# Substitutions in a nanobody designed against FliK

The target is the flagellar hook-length control protein FliK from an unclassified Desulfosporosinus.

Target sequence: MAFLTTGLIDNTPVLGVRPSATFQIRISNDDLVIPGTVEITGIRLIGDTLRDTYVLELFAIPANTAVVRNYTADFDAFEFQFITAGTIEISAWGKDAAGNLVAAQRVLAEELNPIV

Starting nanobody, numbered sequentially along the chain: QVQLVESGGGSVQAGGSLRLSCVASGDISSDYAVGWFRQAPGKEREGVAALNNASDLKYYADSVKGRFTVSLDNAKNTVYLQMNSLKPEDTALYYCAASRGVFFVSLFTDFYEYWGQGTQVTVSA

Co-folded model of the target and the binder:
């Protein structure tokens, strides 16, 4: 079981446009036999200071399977936290309104920080 | 299209138990996430417990873990919320909700597309 976070991700508008419209989370279960689970908590800032939870979901991830989730990122900042069981890898990218990847808002599995 | 009807609400003293029922008009045993939500006066509706039978998932809000249990009776097409060790802060209007989903459950209201009308639970000190 692991407890991981992206930390707060800045999505402040640039010339009136947010870099990311959505945040795409990719979840992979690398075990060939044993299913895993992922609990996802999405947090946004309201008024640049108040933390507000806007995503609370739990997924069963079958063995040797990947799942994709897309969440709105229409906030000045947001953070995703994960509680995992099994051999689970997570990465995520911001995506702009046209669906292009936003490289500046990439979170690879190695970049997720453990929460004590 | 799914219709949901809650029942089983009522008044109970703190420490007591109640079991809520949510009867669905269609088969919810496959491809549906079903959740229980509650709304106290002046507060936003919040997720309490949810299940997805196809994926064998059950998910509980921290405030009710160990006290509430969600379950499904396939034969009756009914989802139950067993509420034990009730506290005054559990007082709320309780709603059943459902949406299609294969491998997940959510405690977030925006996920759910079908809602019941609610059943009142009142817990006195």
């Amino acid at each position: 079981m692991a407890f991981l976070t992206t930390g707060l991700i800045d999505n402040t508008p640039v010339l009136g446009v947010r870099p990311s419209a959505t945040f795409q989370i990719r979840i992979s279960n690398d075990d060939l036999v044993i299913p895993g689970t992922v609990e996802i908590t999405g947090i946004r800032l309201i008024g640049d200071t108040l933390r507000d939870t806007y995503v609370l979901e739990l997924f069963a991830i079958p063995a040797n399977t990947a799942v994709v989730r897309n969440y709105t990122a229409d906030f000045d900042a947001f953070e995703f936290q994960f509680i995992t069981a099994g051999t689970i890898e997570i990465s995520a990218w911001g995506k702009d309104a046209a669906g292009n990847l936003v490289a500046a808002q990439r979170v690879l599995a190695e970049e997720l920080n453990p929460i004590v | 299209q799914v219709q949901l009807v809650e029942s089983g609400g009522g008044s109970v003293q703190a420490g007591g138990s109640l079991r809520l029922s949510c009867v669905a008009s269609g088969d919810i045993s496959s491809d549906y996430a079903v959740g229980w939500f509650r709304q106290a006066p002046g507060k936003e509706r919040e997720g309490v417990a949810a299940l997805n039978n196809a994926s064998d998932l059950k998910y509980y809000a921290d405030s009710v873990k160990g006290r509430f249990t969600v379950s499904l009776d396939n034969a009756k097409n009914t989802v139950y919320l067993q509420m034990n060790s009730l506290k005054p802060e559990d007082t709320a209007l309780y709603y059943c909700a459902a949406s299609r989903g294969v491998f997940f459950v959510s405690l977030f209201t925006d996920f759910y597309e079908y809602w019941g009308q609610g059943t009142q639970v009142t817990v006195s000190a």

Every structure and binding effect described here is a computational prediction, not a measurement.

## The CDR2 contacts

True or false: Y59M is predicted to cost the binder some of its binding to FliK.

Result: True, predicted binding falls, and the starting design remains the baseline. The binder's Tyr59, in CDR2, hydrogen-bonds to target Glu39 and rests against Glu39, Glu57 and Leu58. The methionine variant cannot be placed reliably on FliK, perhaps because it lacks both the flat ring and the hydroxyl.

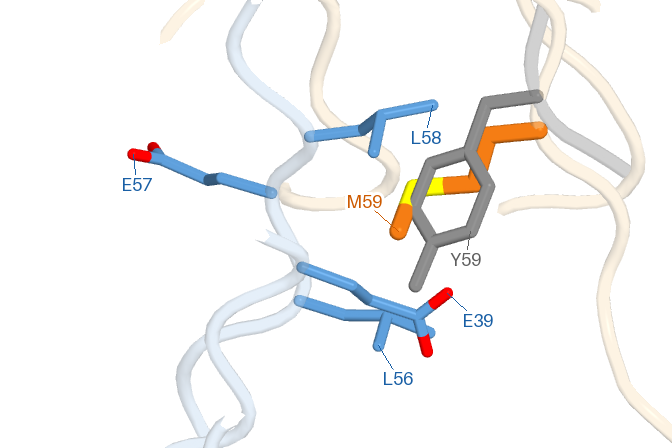
Y59M beside target Glu39, Leu56, Glu57 and Leu58, with the old side chain gray, the new one orange and target residues blue. Each close-up shows one of several predicted models, with close polar atoms joined by dashes; some don't hold up in repeat predictions, and the text doesn't count them.

Which better describes the K58T variant in the predictions: a stronger binder than the baseline, or a weaker one?

Result: Neither; it is predicted to bind about equally, so the baseline stands. The binder's Lys58 only grazes target Leu58, which may leave little to lose, although the threonine variant's placement is uncertain.

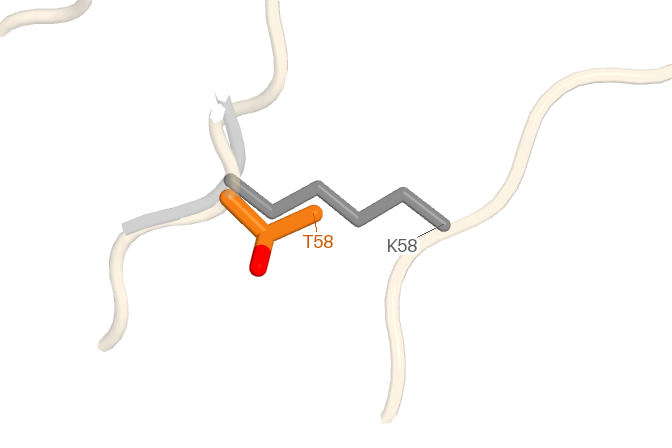
K58T, with no target residue near enough to draw.

## CDR3 along the target strand

Is the predicted interaction with FliK likely to be reinforced by F103D?

Result: Yes, likely reinforced, and this variant becomes the baseline. The binder's Phe103 makes a backbone-to-backbone hydrogen bond with target Ala60 and leans on Pro62. Asp103 keeps the bond and leans on Ala60 instead, while the binder's Ser106 stops packing against target Glu57. These contacts do not explain the gain, though a small polar residue may suit this site better than a hydrophobic ring.

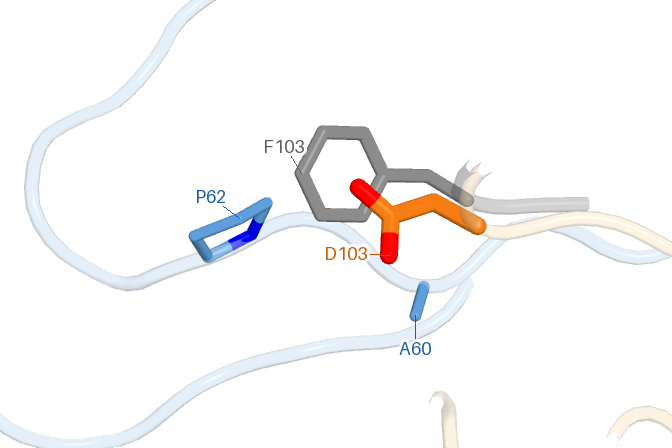
F103D beside target Ala60 and Pro62.

What would you expect if L107Q+F108Y were applied to the binder and modelled against FliK?

Result: Expect much weaker binding; neither substitution is kept. The binder's Leu107 pairs its backbone with target Leu56 and packs against it, while neighboring Phe108 covers target Thr53, Tyr54 and Leu56. No dependable arrangement emerges for the variant. Both substitutions add polarity at a largely hydrophobic patch, a plausible cause, but their effects cannot be separated.

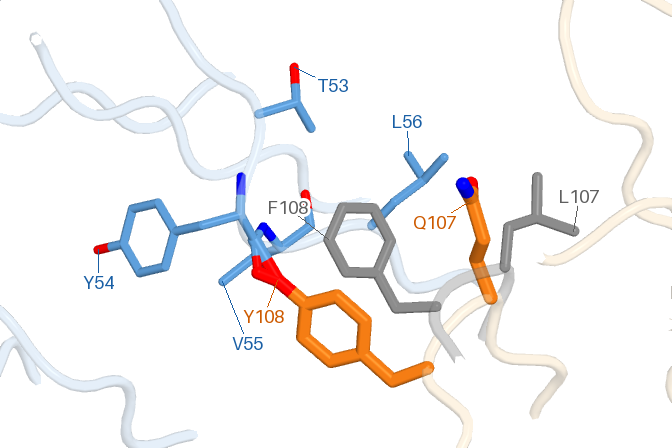
L107Q+F108Y beside target Thr53, Tyr54, Val55 and Leu56.

True or false: D103I would reduce the binder's computed binding.

Result: True, computed binding drops, and Asp103 stays. Its backbone bond to target Ala60 is one that isoleucine could in principle make, yet the variant has no reliable bound structure. Both isoleucine and phenylalanine trail aspartate, suggesting that hydrophobic side chains are a poorer fit here.

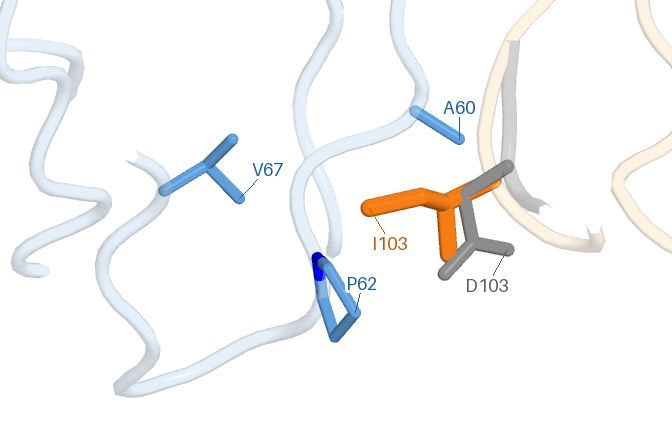
D103I beside target Ala60, Pro62 and Val67.

Is D103I+L107M better described as a stronger predicted binder than the baseline, or a weaker one?

Result: A far weaker one in the predictions, so it is set aside. The baseline's Asp103 and Leu107 bond to the target backbone at Ala60 and Leu56, respectively; where their replacements sit is unclear. The loss exceeds that from D103I alone, implying that L107M adds harm. Flexible methionine may fit against target Leu56 less well than branched leucine.

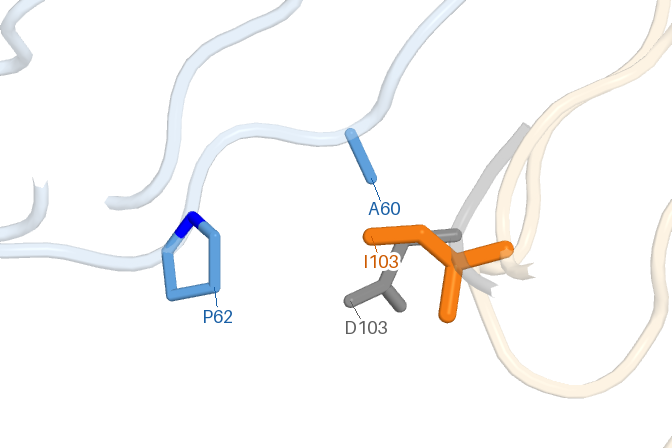
D103I beside target Ala60 and Pro62, with the variant overlaid on the earlier design's pose.

## Where CDR2 and CDR3 meet the target

Is S55L+L107K likely to strengthen the modelled interaction?

Result: No, it is likely to undermine it severely, and the baseline is unchanged. The binder's Ser55, in CDR2, only brushes target Ala60, whereas Leu107 lies against target Leu56. The variant yields no trustworthy placement. A charged lysine beside that hydrophobic target residue could be costly, but S55L may also contribute.

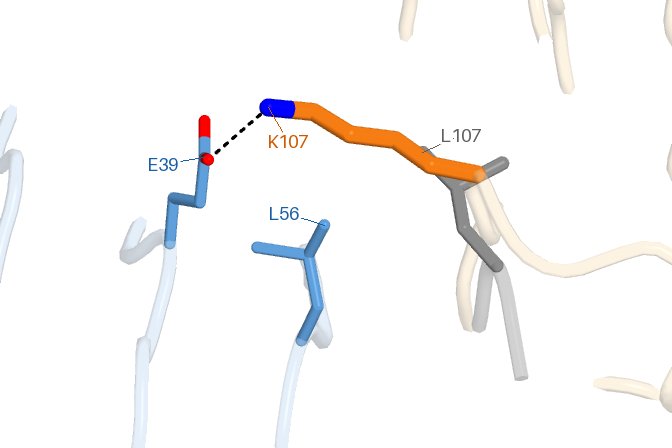
L107K beside target Glu39 and Leu56.

What would you expect from modelling the binder with F108L?

Result: Expect stronger binding, probably; Leu108 joins Asp103 in the baseline. The binder's Phe108 touches target Thr53, Tyr54 and Leu56, while leucine exchanges the Thr53 contact for Val55. The smaller side chain remains hydrophobic and may nest more closely against this part of the strand.

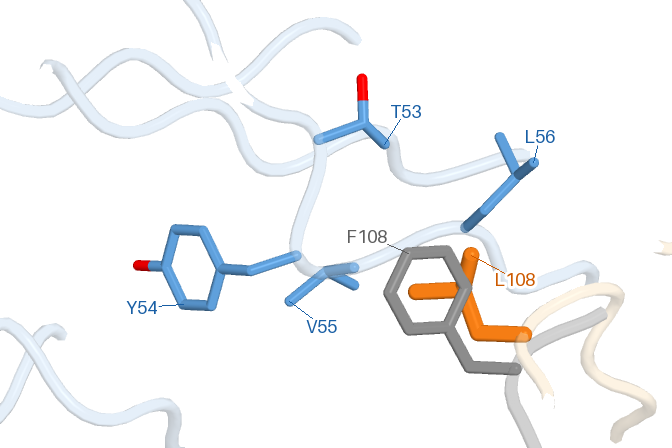
F108L beside target Thr53, Tyr54, Val55 and Leu56.

True or false: Y59D is expected to cost the binder some of its hold on FliK.

Result: True, the predicted loss is large, and Tyr59 is retained. This binder tyrosine bonds to target Glu39 and also lies across Leu56, Glu57 and Leu58. The aspartate variant's position is unresolved, but removing the ring and bringing a negative charge near two target glutamates could explain why it fares so poorly.

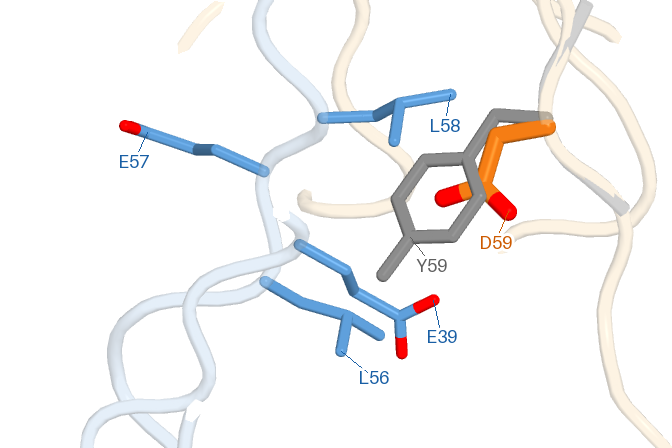
Y59D beside target Glu39, Leu56, Glu57 and Leu58, with the variant superimposed on the earlier design's pose.

Which better describes the modelled L107A variant: stronger than the baseline, or weaker?

Result: Much weaker as modelled, so Leu107 stays. Ala107 preserves the backbone bond and still touches target Leu56. However, the binder's Tyr59 loses its hydrogen bond to target Glu39 and its contacts with Glu57 and Leu58. Leucine's bulk therefore appears to support the CDR2 contacts as well as its own.

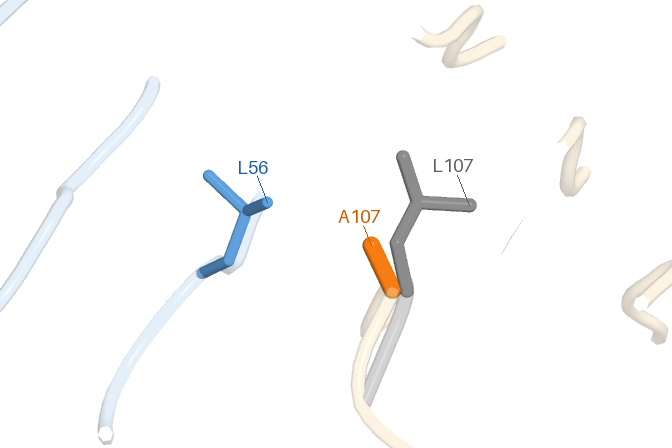
L107A beside target Leu56.

Is the computed interaction likely to be reinforced by Y59I+D103F?

Result: No, likely undermined, and the pair is dropped. The binder sits differently on FliK. Its Ile59 touches target Thr53 and Leu56, without tyrosine's bond to Glu39, and its Phe103 makes a backbone hydrogen bond to target Gln81 in place of the pairing with Ala60. Either substitution could contribute to the shift.

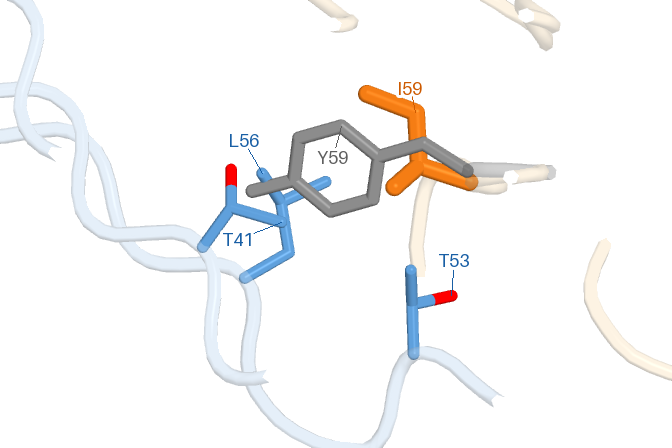
Y59I beside target Thr41, Thr53 and Leu56, with the old binder overlaid on the new pose.

## Loop positions in and around the interface

What would you expect if T109P+D110N were introduced into the binder?

Result: Expect stronger binding, probably, and both substitutions enter the baseline. Neither CDR3 position touches FliK consistently before or after, so contacts do not account for the gain. Proline might stiffen the loop, and asparagine removes a negative charge from a binder facing an acidic site, but neither effect is isolated.

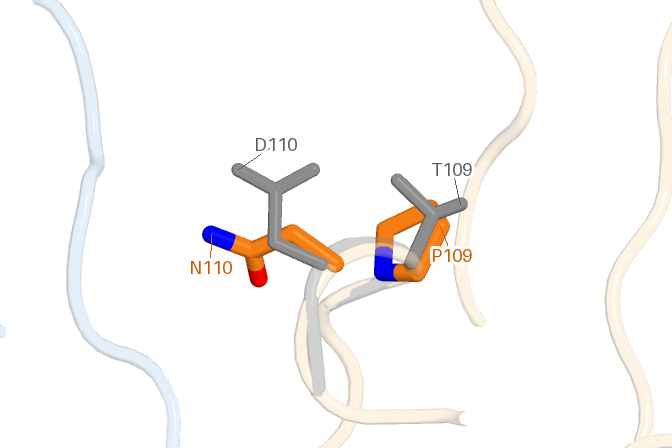
T109P+D110N, with no target residue near enough to draw.

True or false: N52A+F104T would cost the binder some predicted binding.

Result: False; it gains predicted binding, and both substitutions are carried forward. Binder position 52, in CDR2, has no persistent target contact as either residue. In CDR3, Thr104 keeps phenylalanine's contacts with target Glu57 and Phe59 and adds a hydrogen bond to Arg69. Threonine's hydroxyl offers a plausible explanation, though N52A may share the credit.

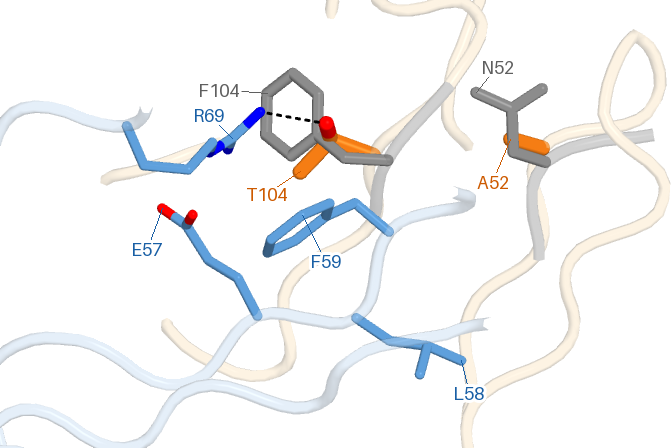
N52A+F104T with target Glu57, Leu58, Phe59 and Arg69.

Which better describes Y59F+L107F: a stronger predicted binder than the baseline, or a weaker one?

Result: A far weaker predicted binder, and it is not kept. Lacking the hydroxyl, the binder's Phe59 loses the bond to target Glu39 and touches only Leu58. Phe107 still meets target Leu56 but loses the backbone pairing. The binder's Leu57 also parts from target Leu58, and its Asp103 no longer bonds to target Ala60. A bulky ring at 107 may pry the backbones apart, but the blame cannot be assigned to either substitution alone.

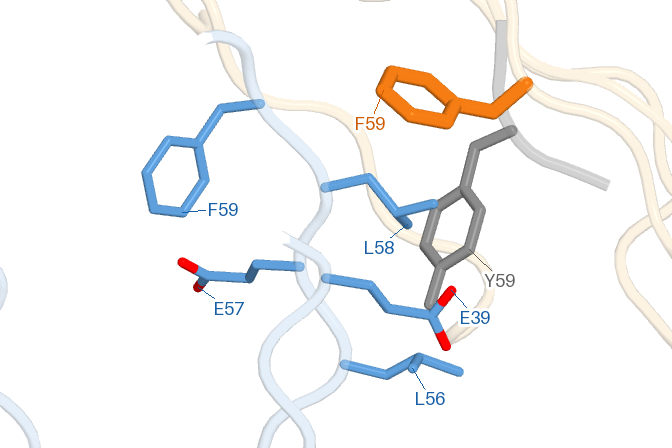
Y59F beside target Glu39, Leu56, Glu57, Leu58 and Phe59.

Is S106D likely to reinforce the predicted interaction with FliK?

Result: No, it is likely to undermine it greatly, and Ser106 stays. This binder serine hydrogen-bonds to the backbone of target Leu56, whereas the aspartate variant has no well-defined bound position. Aspartate lacks serine's hydrogen-bond donor, and its charge may be repelled by nearby target Glu57.

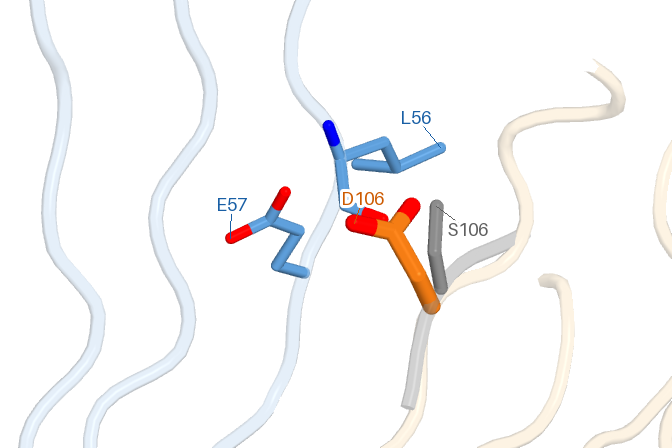
S106D beside target Leu56 and Glu57, with the variant overlaid on the earlier design's pose.

## The whole interface

The best design carries N52A+F103D+F104T+F108L+T109P+D110N. It is predicted to bind far better than the starting nanobody, and its interface is modelled with confidence.

Final sequence: QVQLVESGGGSVQAGGSLRLSCVASGDISSDYAVGWFRQAPGKEREGVAALANASDLKYYADSVKGRFTVSLDNAKNTVYLQMNSLKPEDTALYYCAASRGVDTVSLLPNFYEYWGQGTQVTVSA

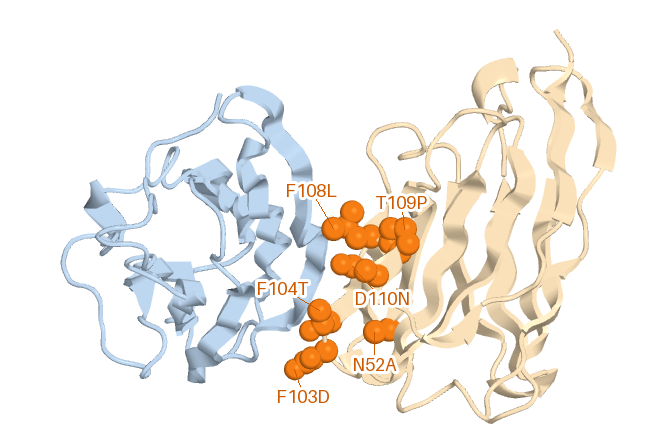
The final complex, with FliK pale blue, the binder pale orange and side chains that differ from the start as orange spheres.

The predictions favor a binder whose CDR3 runs alongside a FliK strand, with the backbones of binder Asp103, Val105 and Leu107 bonded to target Ala60, Leu58 and Leu56, respectively. Ser106 adds a bond to the target backbone. From CDR2, Leu57 covers target Leu58, Phe59 and Ala60, while Tyr59 supplies a ring for packing and a hydroxyl for target Glu39.

Among the side chains tried, the predictions favor tyrosine at binder position 59, aspartate at 103, serine at 106 and leucine at both 107 and 108. Thr104, which reaches target Arg69, is supported only together with Ala52, and Pro109 only together with Asn110. They argue against replacing Tyr59, putting a bulky hydrophobic residue at 103 or placing an acid at 106. They also argue for leaving Leu107 alone: alanine by itself fares far worse, as does every paired substitution that puts a polar, charged, flexible or aromatic residue there.